# An antibody Fv against the helical face of ribonuclease H

The binder covered a mostly helical surface of ribonuclease H, where aliphatic and aromatic side chains lay among charged ones. It was an antibody Fv, and a script chose its edits, applying each round to the best design so far, called the reference. Every structure and binding outcome here was predicted by computation, and none was measured.

Target: MPEKKKYYAVKNGRKTGIFSSWLECKEQIHSYSGALYKGFATMDEAQNYMGTKLTLVPPSKVTVNELKEKHHIYVDGSYRNNRYSWGFAVFFQGQLIHTANGLGTSISAAKLHNVAGEVEASIQAVLWAEKEKLESIVIYHDYIGISEWAERRWKTNNDVTKQYAAFMADYLGWVTFRKISGHTGIEGNELADKLAKAALESS

Starting design: VH: EVQLVQSGAEVKKPGASVKVSCKASGYTFTIPRIHWVRQAPGQGLEWIGGIIALVGDKIYRRKFQGRVTMTADTSTSTVYMELSSLRSEDTAVYYCARNWNMSLGYWGQGTLVTVSS VL: DVQVTQSPSSLSASVGDRVTITCRSSQSIPKPPPGGHPSWYLHKPGKAPQLLIYEVSNRASGVPDRFSGSGSGTDFTLTISSLQPEDFATYYCMQKYSGLWTFGQGTKVEIK

Predicted starting complex, target first:
Amino acid sequence: MPEKKKYYAVKNGRKTGIFSSWLECKEQIHSYSGALYKGFATMDEAQNYMGTKLTLVPPSKVTVNELKEKHHIYVDGSYRNNRYSWGFAVFFQGQLIHTANGLGTSISAAKLHNVAGEVEASIQAVLWAEKEKLESIVIYHDYIGISEWAERRWKTNNDVTKQYAAFMADYLGWVTFRKISGHTGIEGNELADKLAKAALESS
Amino acid sequence: EVQLVQSGAEVKKPGASVKVSCKASGYTFTIPRIHWVRQAPGQGLEWIGGIIALVGDKIYRRKFQGRVTMTADTSTSTVYMELSSLRSEDTAVYYCARNWNMSLGYWGQGTLVTVSS
Amino acid sequence: DVQVTQSPSSLSASVGDRVTITCRSSQSIPKPPPGGHPSWYLHKPGKAPQLLIYEVSNRASGVPDRFSGSGSGTDFTLTISSLQPEDFATYYCMQKYSGLWTFGQGTKVEIK
């Protein structure tokens, strides 16, 4: 049987270092151009791979079991002919449990093109999850502004993004965000994209 | 700065309906929920429900379910609350208010609705 | 639905007194969201309600330092450290849970 790997060394990724879980390592390399990593059974091997005597990156409080207890919601938008749409797909423990989509109705939001759809999909997902009384959710999004505006790392310079950030402020902590790259073959992202596009086609 | 301007006072007979408007100024797009709260004479504040204009999402207190309808016009940044099958106990001042930090930070001036025979 | 009960329903106090108003919810509100920490409002006849305290203990803009909020779990308080003549009003706490917003019954503060 293969030896169990306990240490994951990331030479190139969002954060570099030696991690104690595959999930934390994957967060540093997933959709990262030029990612460079390897798993090892021992800390000595991981340090040798890194070329230095690094200490372990402190584990995130989020564990694999904690992620299994969360609802994972993939959001996306679409834009065509001055109209935008939105879609989201909800997974729990790997199973698709809910989908929703619709057309956007705001002329001013439509000026943001498909970003408007991703903003509305995120709002719709949060509202759905709140009504379902879920304990917490993770929103997977393609456009980085979804997380950066919500968490106040980016300045908001127009009414739509200011209002979006203000809305999400009430939900921070219960909502967490994970950036994904579009067209990576991730089932949830592709489904959210299809849902958004279907809303435009049926109009 | 955000201002909420409501429609004027109304007098109605029992069994009629009333529709109160709440226009937001200072922005042209509404994501924060607009709430409706009333106060009957001698009574405390009572939350009725709320709407998010952007998405049309509505939530109503169970007591008002079936009698209240909230709508929005995003082009004018205006929300509406319609209360049907009016009774004398629906006589109240009706306020709209905007969500802010899980609280009601911005309030309209109030609209007196009087229901009398 | 969450029930929200204020205590007392009314009180009389002198200028300079310390006033404490309590707010109790029928169940512990989970960390926000989908629940919410209480906010406090001042309401005078003929005027719109005014936000005083949000998220348990944060004063809204322009609210004097004599107003403070505290609490956890099901029990929350609004304290006025030194009552002033303009504090003559009815005070409300408000809780959010699962998208529903609930006011307490109100506490009328009368100055002797």

Numbering is sequential along each chain rather than by an antibody scheme. Binder residues are labelled heavy or light, and all others belong to the target.

## The loops around Leu127 and Trp174

Round 1 combined heavy arginine 33 to glutamate, heavy lysine 58 to tyrosine and light glycine 99 to asparagine. The old residues grazed Leu127, Lys131 and Glu130, respectively. The variant ranked far worse than the start and had no reliable pose. A new acid near Glu130 may have been repelled, but the edits could not be separated.

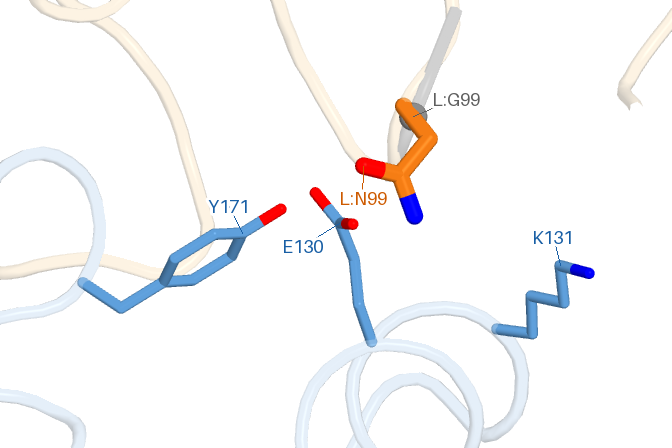
Light glycine 99 to asparagine is overlaid on the earlier pose, with the old residue gray, the new one orange, and target Glu130, Lys131 and Tyr171 blue. These views use one predicted model apiece and draw its polar contacts as dashes; the discussion ignores those that don't recur across predictions.

Round 2 changed light proline 33 to leucine in CDR-L1, where the ring rested against Asp170, Tyr171 and Trp174. Predicted binding was greatly reduced, and the binder could not be placed with confidence. Leucine's branched, nonpolar bulk may have fitted poorly there.

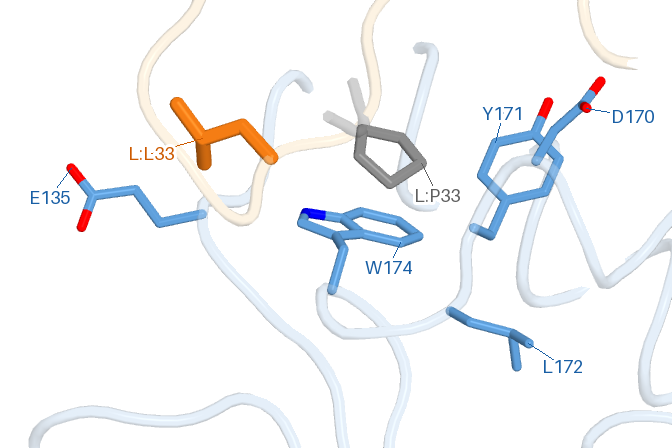
Light proline 33 to leucine is shown with Asp170, Tyr171 and Trp174.

Round 3 made three heavy edits: proline 32 to threonine, isoleucine 52 to valine and valine 55 to serine. The proline had contacted Gln163, the isoleucine Leu127, and the valine Glu120 and Gln124. This design ranked far worse. No dependable pose emerged, though less nonpolar packing on the helices was a plausible cause.

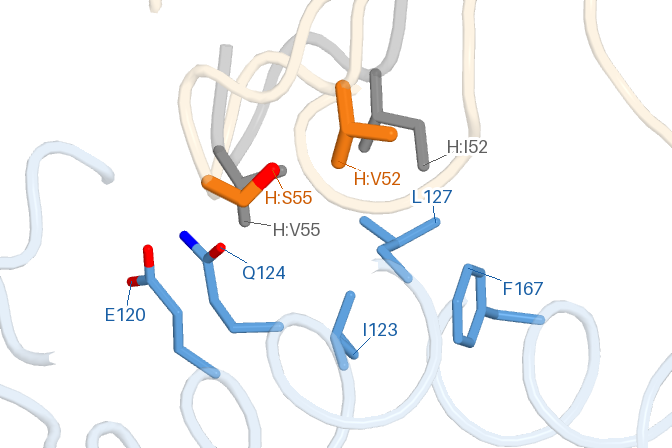
Heavy valine 55 to serine and isoleucine 52 to valine appear with Glu120, Gln124, Leu127 and Phe167.

Round 4 tried light proline 33 to asparagine, again at the contact with Asp170, Tyr171 and Trp174. Predicted binding was essentially unchanged, and the start remained the reference. The asparagine only brushed Trp174, while light Pro34 gained packing on Tyr171, perhaps compensating for the missing ring.

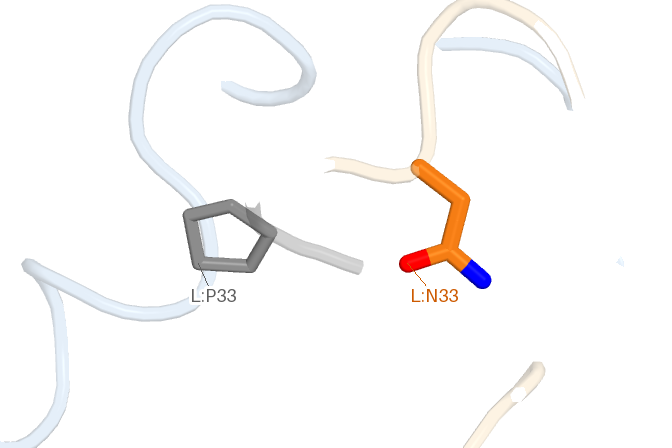
Light proline 33 to asparagine is shown with the old binder laid onto the new pose.

Round 5 changed light proline 32 to isoleucine, at a glancing contact with Leu172 and Trp174. The result ranked far worse and lacked a trustworthy pose. Such faint contacts did not explain the loss; proline's restriction of the backbone may have shaped the loop.

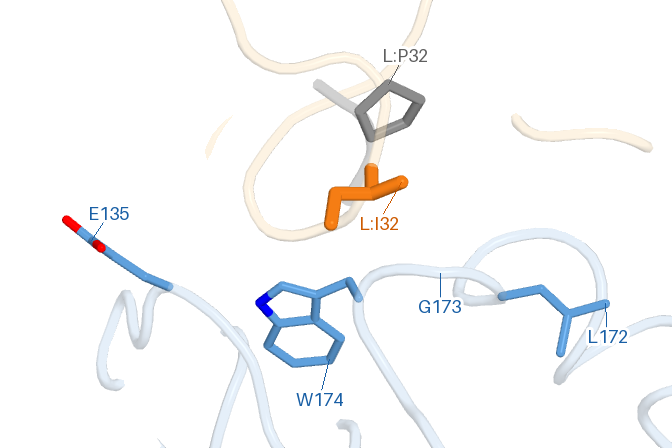
Light proline 32 to isoleucine is overlaid on the earlier pose beside Leu172 and Trp174.

## The heavy loops along the helices

In round 6, the edit was heavy asparagine 99 to serine, in CDR-H3, where the asparagine hydrogen-bonded to Asp170. Predicted binding was sharply reduced, leaving the pose uncertain. Serine can also donate a hydrogen bond, but it may have been too short to reach.

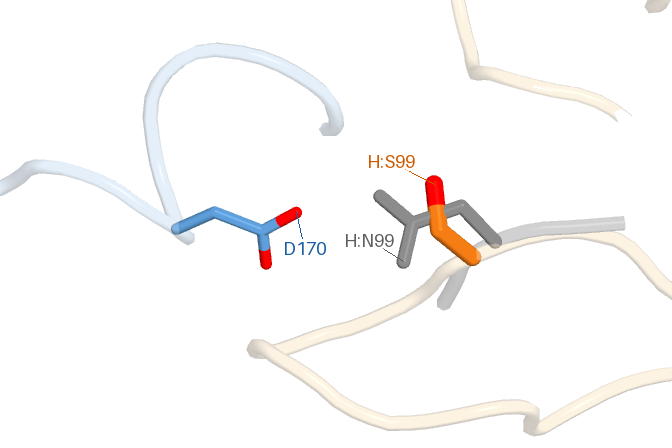
Heavy asparagine 99 to serine is shown with Asp170.

Round 7 changed heavy methionine 102 to histidine. The methionine lay against Asp170 and made a backbone hydrogen bond to it. The variant ranked worse, with no reliable placement. A rigid, polar ring may have fitted less easily than the flexible methionine.

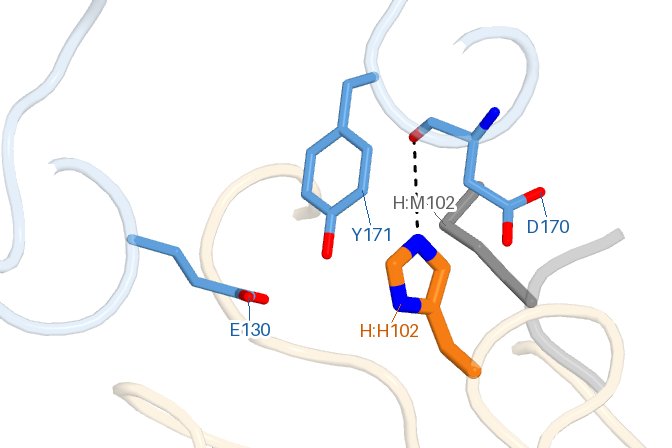
Heavy methionine 102 to histidine appears with Glu130, Asp170 and Tyr171.

Round 8 took heavy leucine 54 to glutamine in CDR-H2, where the leucine lightly touched Tyr84, Thr105, Ser106, Glu120 and Ile123. Predicted binding was much reduced, and no convincing pose remained. The site may have favored a nonpolar group, since an amide is costly to remove from water without a bonding partner.

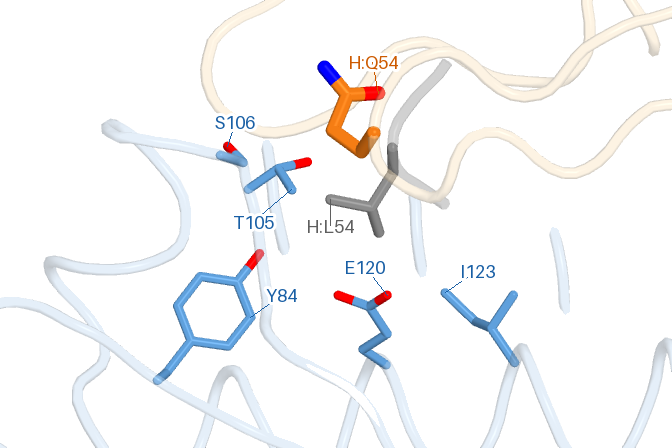
Heavy leucine 54 to glutamine is overlaid on the earlier pose near Tyr84, Glu120 and Ile123.

Round 9 combined three heavy edits: proline 32 to serine, asparagine 99 to arginine and asparagine 101 to arginine. The proline had met Gln163, while the first asparagine bonded to Asp170 and the second grazed it. The combination ranked worse and gave no dependable pose. Despite their complementary charge, two arginines may have crowded Asp170, though the proline edit could also have been responsible.

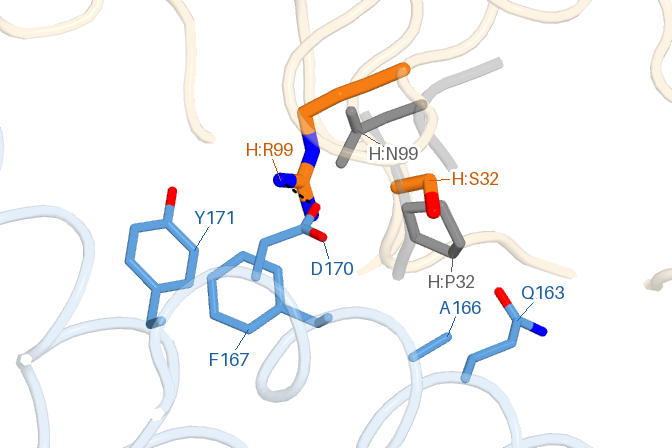
Heavy asparagine 99 to arginine and proline 32 to serine are shown with Gln163, Phe167 and Asp170.

Round 10 changed heavy phenylalanine 29 to asparagine in CDR-H1. The phenylalanine lay against Ser106, Ala109, Val160 and Gln163, with a backbone hydrogen bond to the last. The design ranked far better and became the reference.

The asparagine made no lasting target contact, but the pose shifted. Heavy Thr30 gained packing on Gln163, heavy Leu54 reached Val160, and heavy Arg33 hydrogen-bonded to Tyr171, while heavy Ile31 lost its packing on Ile123, Gln163 and Tyr164. The bulky ring had probably held the binder in a less favorable position, a reminder that a residue can touch the target extensively without helping.

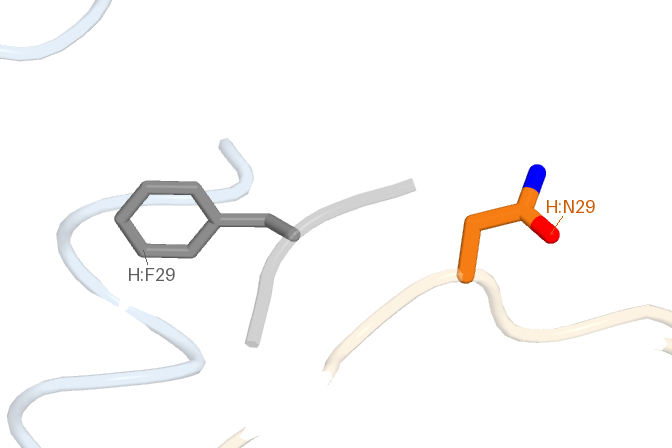
Heavy phenylalanine 29 to asparagine is shown with the old binder laid onto the new pose.

## CDR-H2 and the light loops

Round 11 combined heavy isoleucine 52 to valine, heavy valine 55 to threonine and light glycine 35 to arginine. The isoleucine had rested on Leu127 and Phe167 and the valine on Glu120 and Ile123, while the glycine had no persistent contact. Against the new reference, predicted binding was greatly reduced. The binder sat differently, with heavy Val52 on Asp170, heavy Thr55 on Leu172 and light Arg35 in a salt bridge with Glu120. That charge pair apparently could not make up for displacing CDR-H2 from its nonpolar patch.

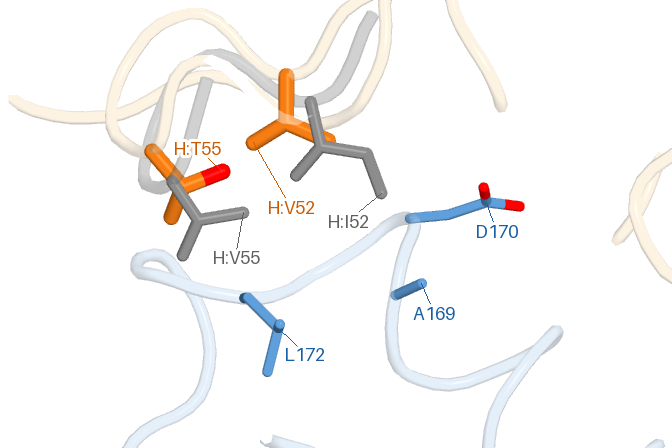
Heavy isoleucine 52 to valine and valine 55 to threonine appear near Asp170 and Leu172, with the old binder laid onto the new pose.

Round 12 combined heavy isoleucine 52 to valine, light proline 34 to glycine and light glycine 99 to serine. The isoleucine had contacted Leu127 and Phe167; the proline lay against Glu130, Lys133, Leu134 and Trp174; and the glycine grazed Glu130. This variant ranked better, and all three edits passed into the reference.

In a shifted pose, light Gly34 formed a backbone-to-backbone hydrogen bond with Leu134, heavy Val52 kept Phe167, and light Ser99 brushed Leu127, Glu130 and Lys131. CDR-H1 gained contacts with Gln163, Ala166 and Phe167, while light Lys96 lost a hydrogen bond to Tyr171. Glycine offers flexibility and a backbone NH that proline lacks, which may have helped, but no edit was tested alone.

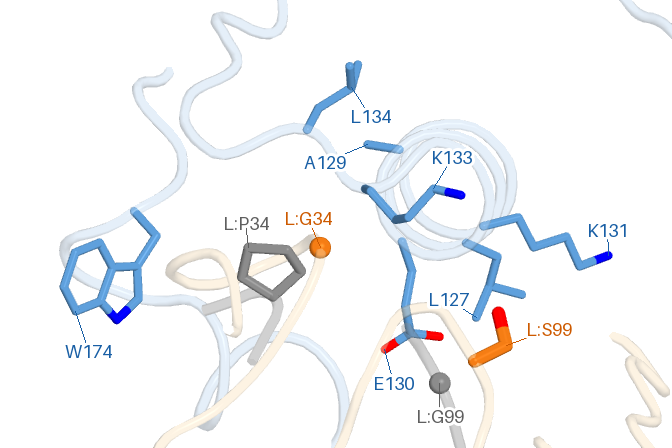
Light proline 34 to glycine and glycine 99 to serine are shown with Glu130, Lys133, Leu134 and Trp174.

## The contacts around Phe167 and Tyr171

Round 13 brought heavy proline 32 to serine, heavy methionine 102 to arginine and light proline 33 to isoleucine. The heavy proline had touched Ala166 and Phe167; the methionine Asp170 and Tyr171; and the light proline Ala129, Glu130, Leu134, Glu135 and Tyr171. Predicted binding was reduced. The serine kept Phe167, the arginine bonded to the Asp170 backbone, and the isoleucine packed broadly and bonded to the Leu134 backbone. However, heavy Arg33 lost its salt bridge with Glu130 and its hydrogen bond to Tyr171, and CDR-H1 lost packing on Ala166. Those losses may have outweighed the gains.

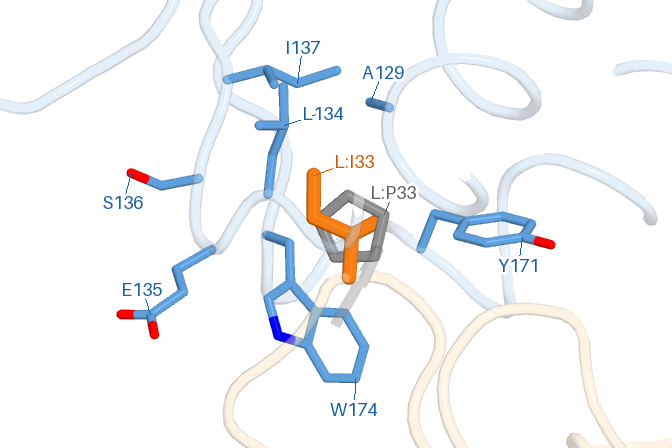
Light proline 33 to isoleucine appears with Ala129, Leu134, Ile137, Tyr171 and Trp174.

Round 14 changed only heavy proline 32 to leucine, at its contact with Ala166 and Phe167. It ranked far worse. The leucine settled on Gln163 and Ala166, heavy Thr30 left Lys162 and Ala166, and heavy Ile31 lost its backbone bond to Gln163. New contacts elsewhere, including heavy Thr30 with Asp159, apparently did not offset this disturbance of CDR-H1.

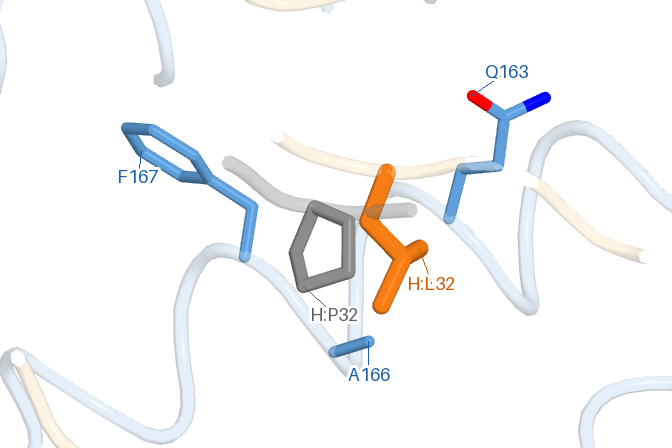
Heavy proline 32 to leucine is shown with Gln163, Ala166 and Phe167.

Round 15 changed light proline 33 to aspartate, where the ring sat among Ala129, Glu130, Leu134, Glu135 and Tyr171. Predicted binding was strongly reduced. The aspartate made only a backbone hydrogen bond to Trp174, and light Pro30 and Lys31 both lost Glu135. Repulsion from the nearby glutamates was a likely cause, consistent with neutral asparagine being tolerated earlier, although in another background.

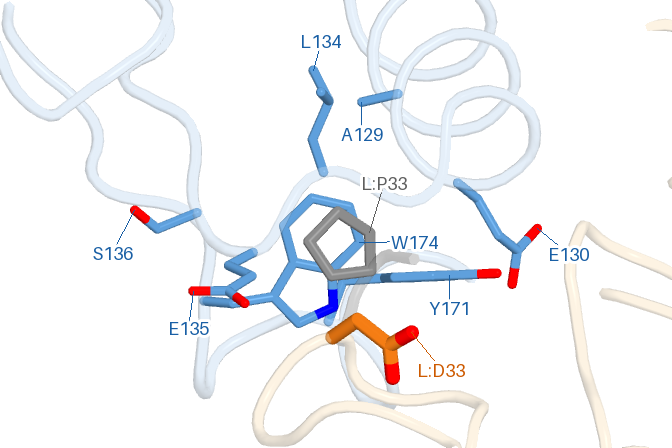
Light proline 33 to aspartate appears with Glu130, Glu135, Tyr171 and Trp174.

## The whole interface

The best design came from round 12 and ranked far better than the start, with a confidently predicted interface. It carried heavy phenylalanine 29 to asparagine, heavy isoleucine 52 to valine, light proline 34 to glycine and light glycine 99 to serine.

Final design: VH: EVQLVQSGAEVKKPGASVKVSCKASGYTNTIPRIHWVRQAPGQGLEWIGGIVALVGDKIYRRKFQGRVTMTADTSTSTVYMELSSLRSEDTAVYYCARNWNMSLGYWGQGTLVTVSS VL: DVQVTQSPSSLSASVGDRVTITCRSSQSIPKPPGGGHPSWYLHKPGKAPQLLIYEVSNRASGVPDRFSGSGSGTDFTLTISSLQPEDFATYYCMQKYSSLWTFGQGTKVEIK

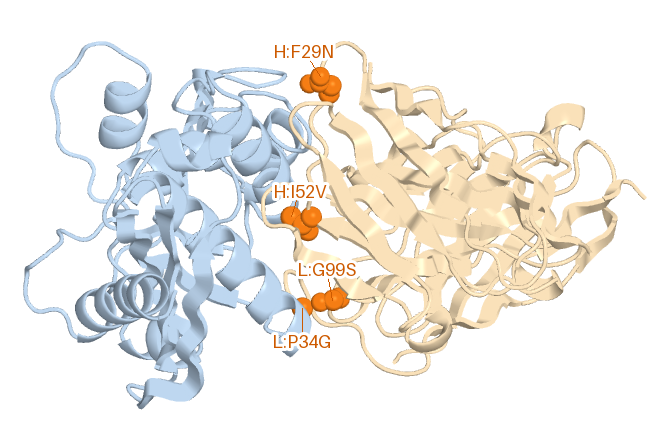
The final complex shows the target in pale blue, the binder in pale orange, and the side chains that differ from the start as orange spheres.

The predictions favored nonpolar side chains on the helices: heavy Pro32 and Val52 on Phe167, heavy Leu54 on Ile123, Val160 and Tyr164, and heavy Val55 on Ile123. Around them, they favored well-placed polar partners. Heavy Asn99 and the CDR-H3 backbone bonded to Asp170, the heavy Ile31 backbone bonded to Gln163, and heavy Arg33 and light Lys96 paired their positive charges with Glu130. In CDR-L1, the preferred design kept prolines at light 32 and 33, followed by a glycine bonded to Leu134.

The predictions disfavored phenylalanine at heavy 29, where a smaller residue clear of the target did better. They also argued against leucine at heavy 32, glutamine at heavy 54, serine at heavy 99, histidine at heavy 102, isoleucine at light 32, and either leucine or aspartate at light 33.